# Shaping a nanobody against a fungal rhodanese domain

The target was a rhodanese domain-containing protein from the Dothideomycetes, a class of fungi.

Target sequence: MPQLSSRSTLPQSRCPSAQTTSPASITREALLRVLKYEDAPAKTHLLIDVRRTDHEGGTIHSSLNLPAQTFYHSRSTLARLCSAAKVAVVVFYCGSSRGRGPRCACWFADYLADHDIDGTQSVVLEGGVKGWVRAGREYIEFMEGFEGGKWEEQEEGGVVKGN

Starting nanobody: QVQLVESGGGSVQAGGSLRLSCVASGDTLSLFNMGWFRQAPGKEREGVAALNLILGTTYYADSVKGRFTVSLDNAKNTVYLQMNSLKPEDTALYYCAATNKLIGFILRVDEVNYWGQGTQVTVSA

In silico complex, binder last:
Amino acid sequence: MPQLSSRSTLPQSRCPSAQTTSPASITREALLRVLKYEDAPAKTHLLIDVRRTDHEGGTIHSSLNLPAQTFYHSRSTLARLCSAAKVAVVVFYCGSSRGRGPRCACWFADYLADHDIDGTQSVVLEGGVKGWVRAGREYIEFMEGFEGGKWEEQEEGGVVKGN
Amino acid sequence: QVQLVESGGGSVQAGGSLRLSCVASGDTLSLFNMGWFRQAPGKEREGVAALNLILGTTYYADSVKGRFTVSLDNAKNTVYLQMNSLKPEDTALYYCAATNKLIGFILRVDEVNYWGQGTQVTVSA
Repeated sequence: MPQLSSRSTLPQSRCPSAQTTSPASITREALLRVLKYEDAPAKTHLLIDVRRTDHEGGTIHSSLNLPAQTFYHSRSTLARLCSAAKVAVVVFYCGSSRGRGPRCACWFADYLADHDIDGTQSVVLEGGVKGWVRAGREYIEFMEGFEGGKWEEQEEGGVVKGN
Repeated sequence: QVQLVESGGGSVQAGGSLRLSCVASGDTLSLFNMGWFRQAPGKEREGVAALNLILGTTYYADSVKGRFTVSLDNAKNTVYLQMNSLKPEDTALYYCAATNKLIGFILRVDEVNYWGQGTQVTVSA
């Protein structure tokens, strides 16, 4: 995947804003509760990590990685899969959930509303994966592929990746 | 193991108000949705209102929108149903319901994991 410096074509001023301007959100504490205590044969939650790959330092359990740059065109497929699998909540996140995470959550929420899909809610994880990792061991235990060194490099550099 | 105990039912005249309470006890950290259903004589049990305990979102049946409000007192593990502008058509046995899995916006009977005993609401003309 290209790095941030090769950010490809985002929609210009002609791309309409999402109709939903402030997506519903879930706190890391609430999401942790779901990950710990939901006891169902099939999970009713799905996380979408919209970061680019390679430098993420790990993903939260139950994540698919769908980079924000290409997510918009995947809305219909994701909605169809969620309906078939009875996914009740889709949680979007990026590094800090201040940019692409909320945007993708809004795009998906608009799609669900436009198609009268009421079985699935679209939300954003407050604080993103950065906030998740900073919250400590209890949260890190619900990650796949965690690499502590990657997060230490980010903290020392002061640069937030994957927004 | 979760127990749900309703209270607050009773008789009122049309236009009146009642507040139902549902106290949850037991393994309450595993509860993700709570709500209210009702069943009038000769009719099927129908959803009235629901609250997502994780996201805080609410749902209301069209017949009660604007008149009924569902709310949570998290410290007491208690969900309330405030019923205003009651009509004779609201007469029913009201059940508290809860799930141990997330649901979308609408809570359906076949998704409920725990039921209360029911509390009678009677609205006279």

Residues are numbered sequentially along each chain, not by an antibody scheme. The site on the target combined a helix bearing A30, R33, V34 and Y37, the strand residues H45, V89, Q121 and V123, and loop residues including I26, E38, T44, A88 and D118 to T120. The nanobody met it with all three binding loops, CDR1, CDR2 and CDR3.

Every structure and binding outcome here came from a prediction model, and none was measured experimentally. Each mutant was compared with its parent, the best design up to that point.

## 1. F32R

In CDR1, F32 lay against the target's Y37 and E38. Swapping it for arginine was predicted to destabilize the complex severely, and the parent stayed.

The mutant could not be placed on the target with confidence. Although arginine might seem a natural partner for E38, the flat, nonpolar ring beside Y37 probably mattered more than a possible charge pair.

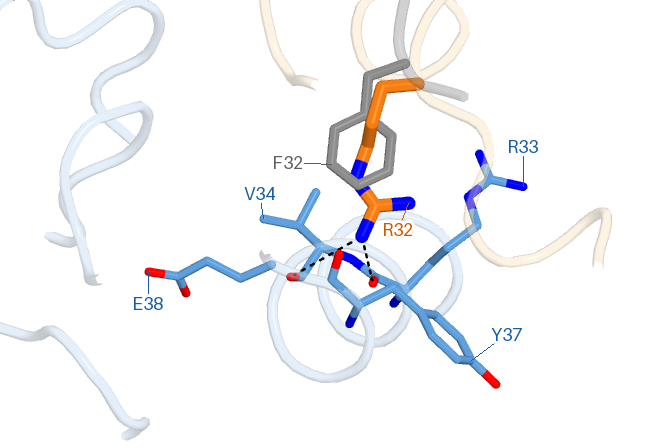
F32R near target residues R33, V34, Y37 and E38, with the old side chain in gray, the new one in orange and the target's residues in blue. Throughout, dashed lines are the polar contacts of just the one model drawn; only those that persist from model to model count as bonds in the text.

## 2. L31I + K101R + G104A

L31 in CDR1 made a backbone hydrogen bond to the target's R33. In CDR3, K101 only grazed the target's E38, A40 and T44, while G104 lay loosely by A88 and the stretch from D118 to Q121. The triple mutant ranked higher and became the parent.

I31 kept the hydrogen bond, R101 grazed E38, and A104 settled against G119. Elsewhere, the binder's L102 lost its packing with the target's V89, and F105 lost a backbone hydrogen bond to the target's D118. Alanine's methyl group may have filled a small gap, but this mutant alone could not separate the three swaps.

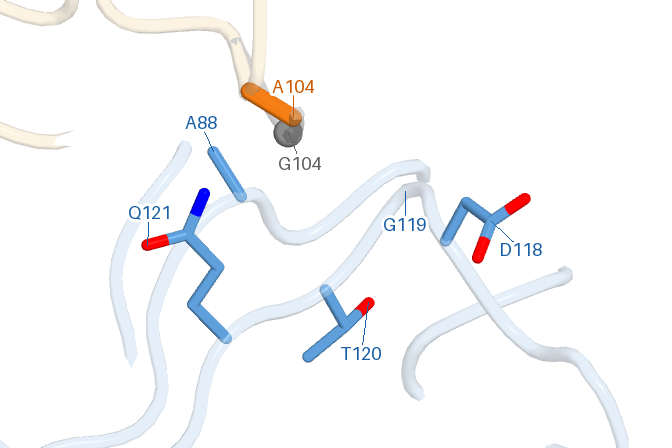
G104A with target residues A88, D118, G119, T120 and Q121.

## 3. F105R

F105 in CDR3 now only brushed the target's Q121. With arginine in its place, predicted affinity increased, and the swap was carried forward.

R105 made light contact with the target's D118 and G119, while the binder's L55 stopped packing against the target's I26. Trading an underused hydrophobic ring for a positive charge near acidic D118 plausibly helped, although no salt bridge appeared.

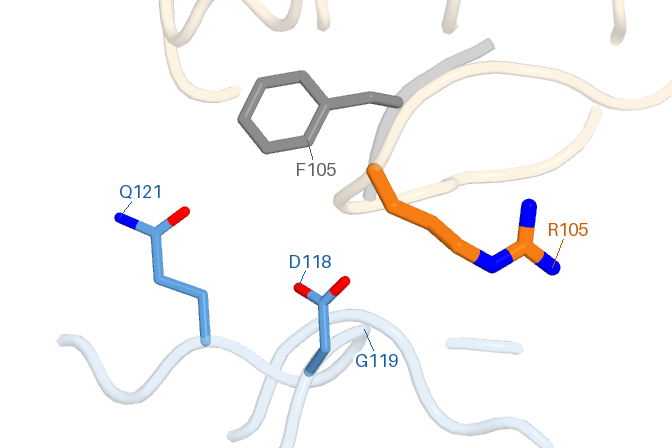
F105R beside the target's D118, G119 and Q121.

## 4. N100T

N100 in CDR3, in faint contact with the target's E38 and D39, was swapped for threonine. The mutant ranked about level with the parent, which was retained.

T100 touched the same pair just as lightly. One small polar side chain seemed to serve as well as the other at this edge.

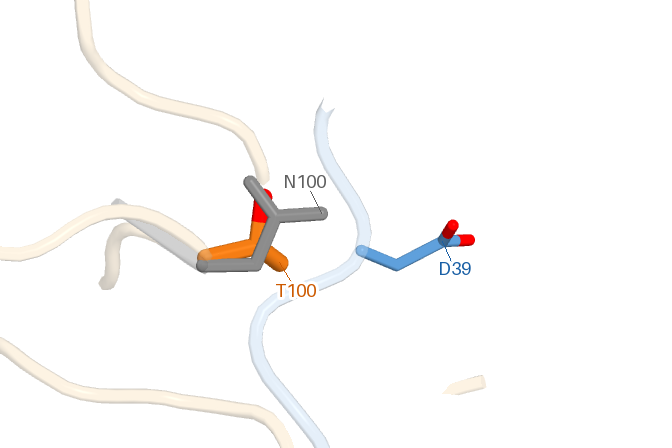
N100T next to the target's D39.

## 5. I31L

This swap restored the original leucine in CDR1, where I31 hydrogen-bonded through its backbone to the target's R33. By the model, the mutant was less likely to bind, so isoleucine stayed.

The hydrogen bond survived. The binder's L55 regained the target's I26 and R105 formed a salt bridge with D118, while A104 lost its packing against the target's A88. These contacts did not readily explain the drop. Isoleucine branches closer to the backbone and may have held CDR1 in a better shape.

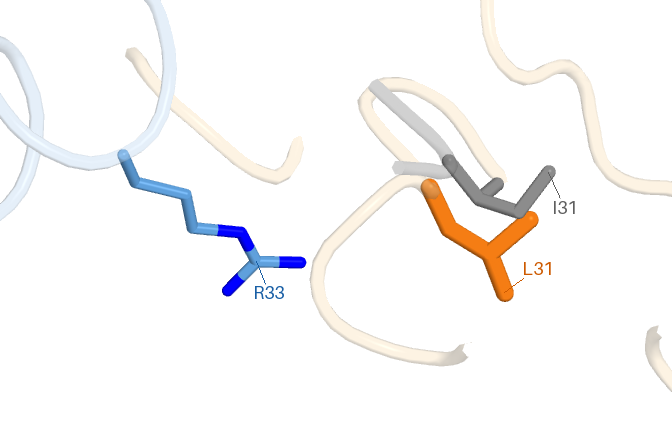
I31L alongside the target's R33.

## 6. L55E

L55 in CDR2 rested on the target's V89 and Q121. Predicted affinity decreased sharply when it became glutamate, and the swap was discarded.

No reliable binding arrangement emerged. A likely reason was the cost of stripping water from a carboxylate to set it against the nonpolar surface around V89.

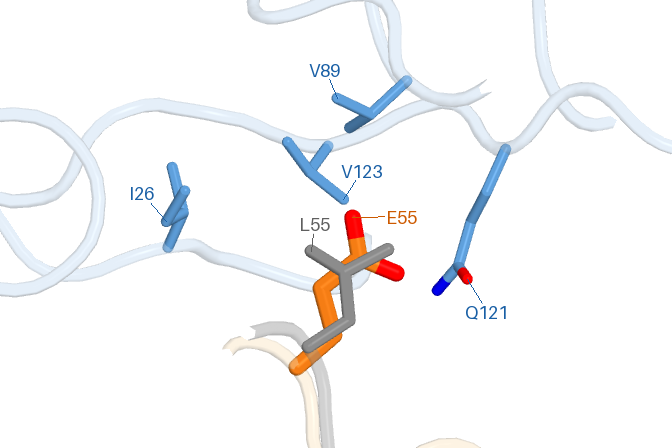
L55E laid onto the parent's pose, with target residues I26, V89, Q121 and V123.

## 7. L102K

In CDR3, L102 pressed against the target's V34 and made a backbone hydrogen bond to T44. The lysine mutant ranked far lower, leaving the parent in place.

The model found no convincing way to dock it. Lysine has a long hydrocarbon stem, but its charged tip was probably ill suited to burial beside V34.

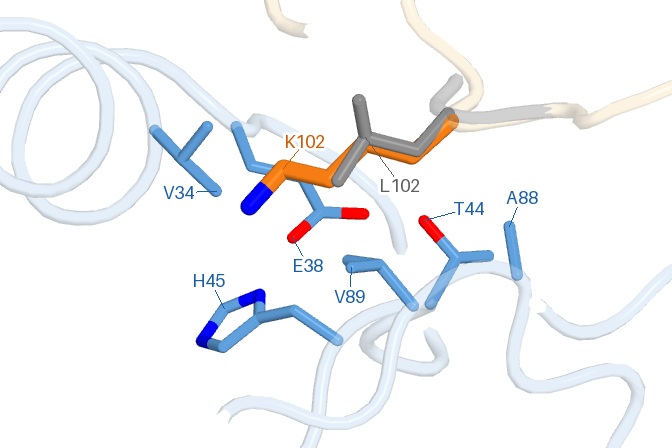
L102K superimposed on the parent's pose, among target residues V34, E38, T44, H45, A88 and V89.

## 8. I31E

Glutamate replaced I31, the CDR1 residue whose backbone bonded to the target's R33. The model judged this mutant much less likely to bind, and it was dropped.

Its position on the target was uncertain. Glutamate could in principle keep the backbone bond and even pair with R33, so the result suggested that the hydrophobic side chain had a job of its own, perhaps supporting the loop.

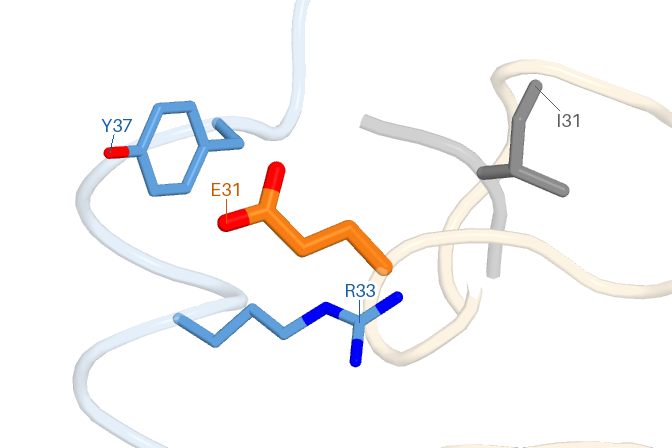
I31E laid onto the parent's pose, near the target's R33 and Y37.

## 9. A104L

A104 in CDR3, nestled against the target's A88 and G119, was enlarged to leucine. The swap was predicted to destabilize the complex and was not kept.

L104 packed against A88, T120 and Q121, but the binder's L102 lost its backbone hydrogen bond to the target's T44. The extra bulk may have nudged CDR3 out of position.

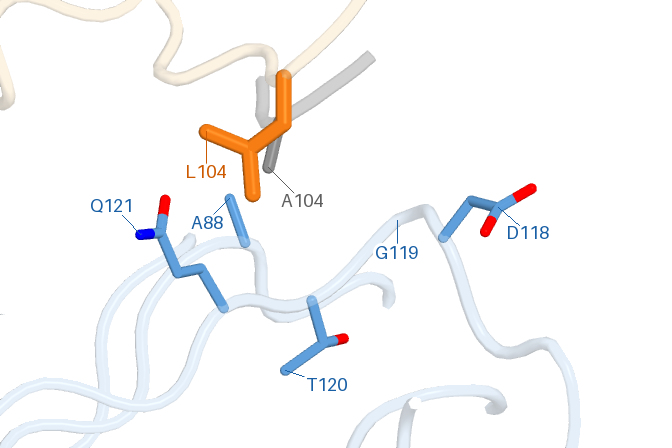
A104L with the target's A88 and D118 to Q121.

## 10. A104P

The same alanine, in contact with the target's A88 and G119, was next swapped for proline. This mutant ranked lower, and the parent remained.

P104 touched both of those residues, so the contacts offered no explanation. Proline restricts backbone angles and lacks an amide hydrogen, either of which might have disturbed the loop.

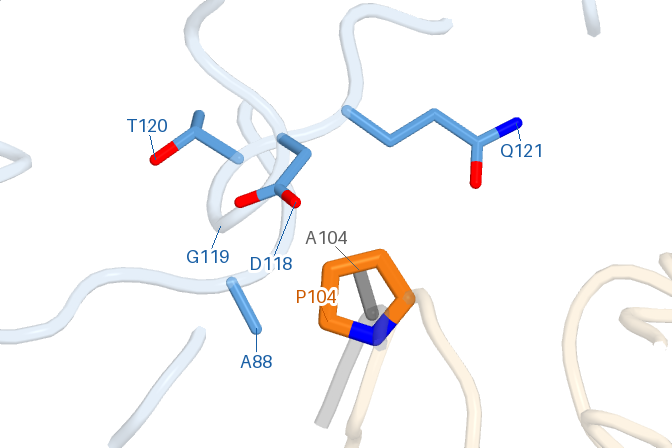
A104P beside target residues A88, D118, G119, T120 and Q121.

## 11. A104G

Returning to glycine removed the methyl group that A104 presented to the target's A88 and G119. Predicted affinity decreased, and alanine was retained.

G104 only skimmed those two residues. This reversal isolated one swap from the triple mutant and supported a contribution from alanine. It apparently filled space that glycine left empty, without leucine's bulk or proline's constraints.

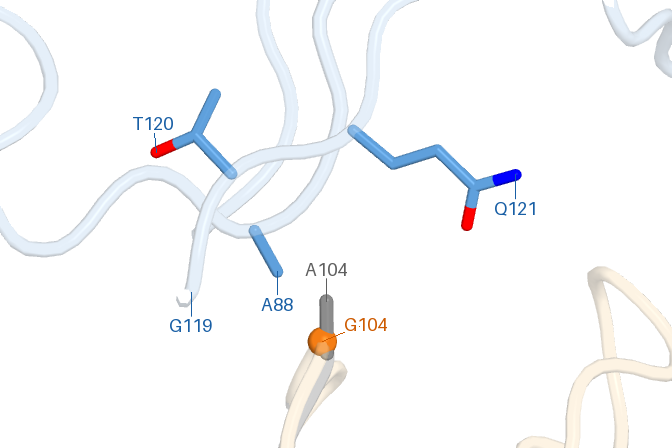
A104G near the target's A88, G119, T120 and Q121.

## 12. L53F

L53 in CDR2 had only glancing contact with the target's R33. Phenylalanine left predicted affinity essentially unchanged, and the parent kept its leucine.

F53 engaged R33 no more closely. The position probably lay too far toward the rim for a larger ring to add useful packing.

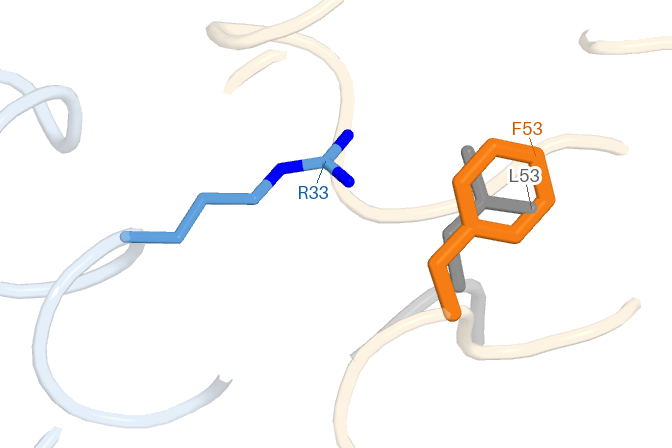
L53F next to the target's R33.

## 13. L102P

Proline replaced L102 in CDR3, which leaned on the target's V34 and bonded through its backbone to T44. The swap was predicted to destabilize the complex greatly and was rejected.

The model could not settle on a bound structure. Proline probably both shortened the reach toward V34 and distorted the backbone near T44. Together with the lysine mutant, this suggested that shape mattered here as well as nonpolar character.

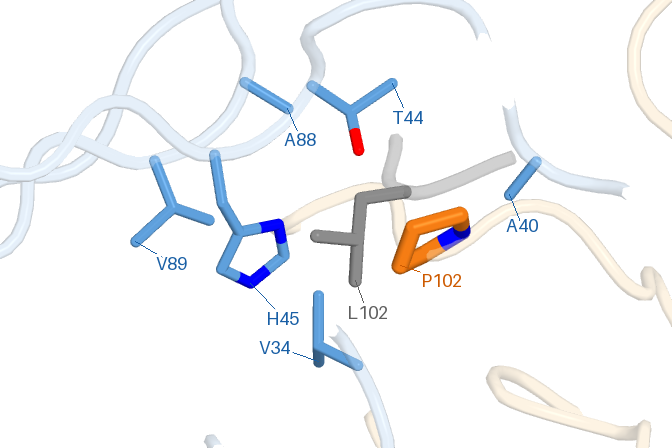
L102P placed on the parent's pose, with target residues V34, A40, T44, H45, A88 and V89.

## 14. L29F

L29 in CDR1 packed against the target's R33 and Y37 and made a backbone hydrogen bond to R33. With phenylalanine there, the nanobody was less likely to bind, by the model, so leucine stayed.

F29 kept the hydrogen bond and the Y37 contact but no longer packed against R33, while the binder's L102 regained the target's V89. The rigid ring may have fitted the helix surface less well than leucine did.

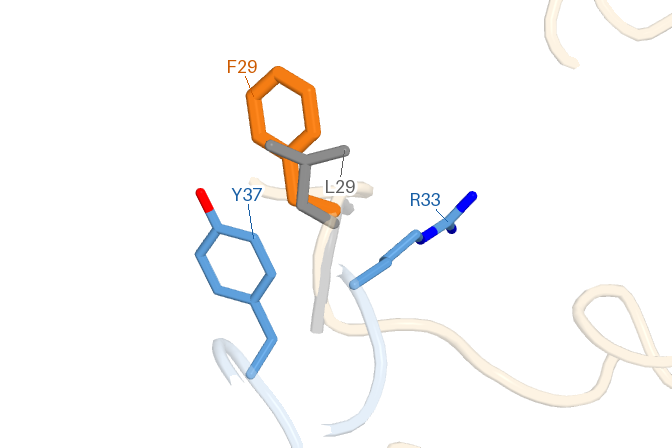
L29F with the target's R33 and Y37.

## 15. N33A

The binder's N33, in CDR1, had no consistent contact with the target. Its alanine mutant ranked higher and became the parent.

A33 made no steady contact either, but the CDR2 contacts changed. L55 gained packing with the target's I26 and V123 and gave up Q121, which now hydrogen-bonded to the binder's Y59. The effect was presumably indirect, with the smaller side chain letting the neighboring loop settle differently.

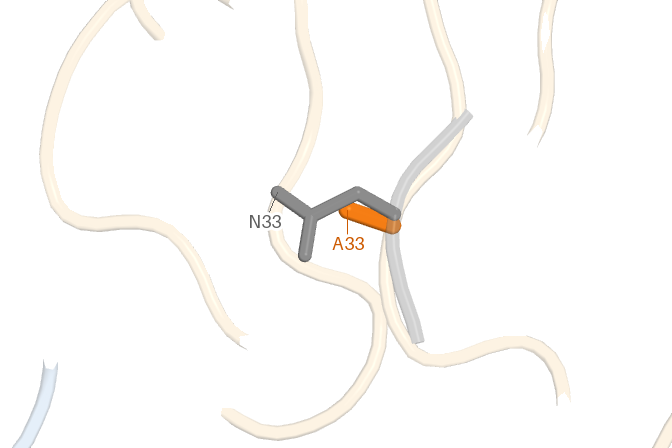
N33A, with no target residue close enough to be drawn.

## The resulting design

The best design overall carried L31I + N33A + K101R + G104A + F105R. It ranked far higher than the starting nanobody, and its interface was predicted with confidence.

Final sequence: QVQLVESGGGSVQAGGSLRLSCVASGDTLSIFAMGWFRQAPGKEREGVAALNLILGTTYYADSVKGRFTVSLDNAKNTVYLQMNSLKPEDTALYYCAATNRLIARILRVDEVNYWGQGTQVTVSA

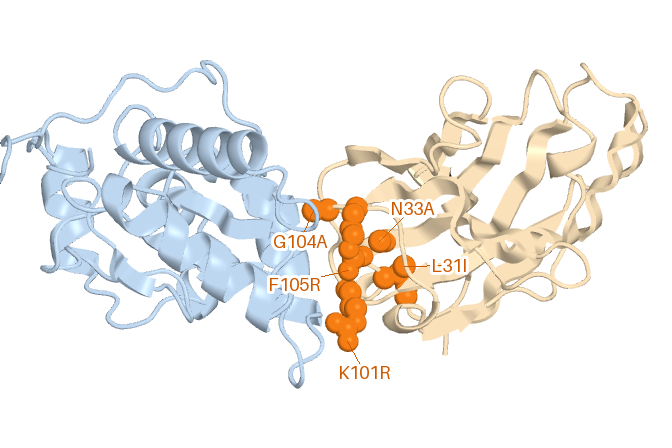
The whole final complex, with the target in pale blue, the binder in pale orange and the side chains that differ from the start as orange spheres.

## What this target wants from a binder

The predictions favored hydrophobic anchors in all three loops. In CDR1, L29 and the aromatic F32 covered the target's Y37, while the backbones of T28, L29 and I31 bonded to its R33. In CDR2, I54, which was never varied, lay across the target's helix, L55 covered its I26, V89 and V123, and Y59 bonded to its Q121. In CDR3, L102 packed among the target's V34, T44, H45 and V89 and made a backbone bond to T44.

Around these anchors, the model preferred isoleucine at binder position 31, alanine at 33 and 104, and arginine over phenylalanine at 105. R101 was never tested alone, and the swaps at 53 and 100 made little difference.

The predictions argued most strongly against the charged residues tried at 31, 32, 55 and 102, even with an opposite charge nearby, and against proline at 102. They also disfavored phenylalanine at 29 and glycine, leucine or proline at 104.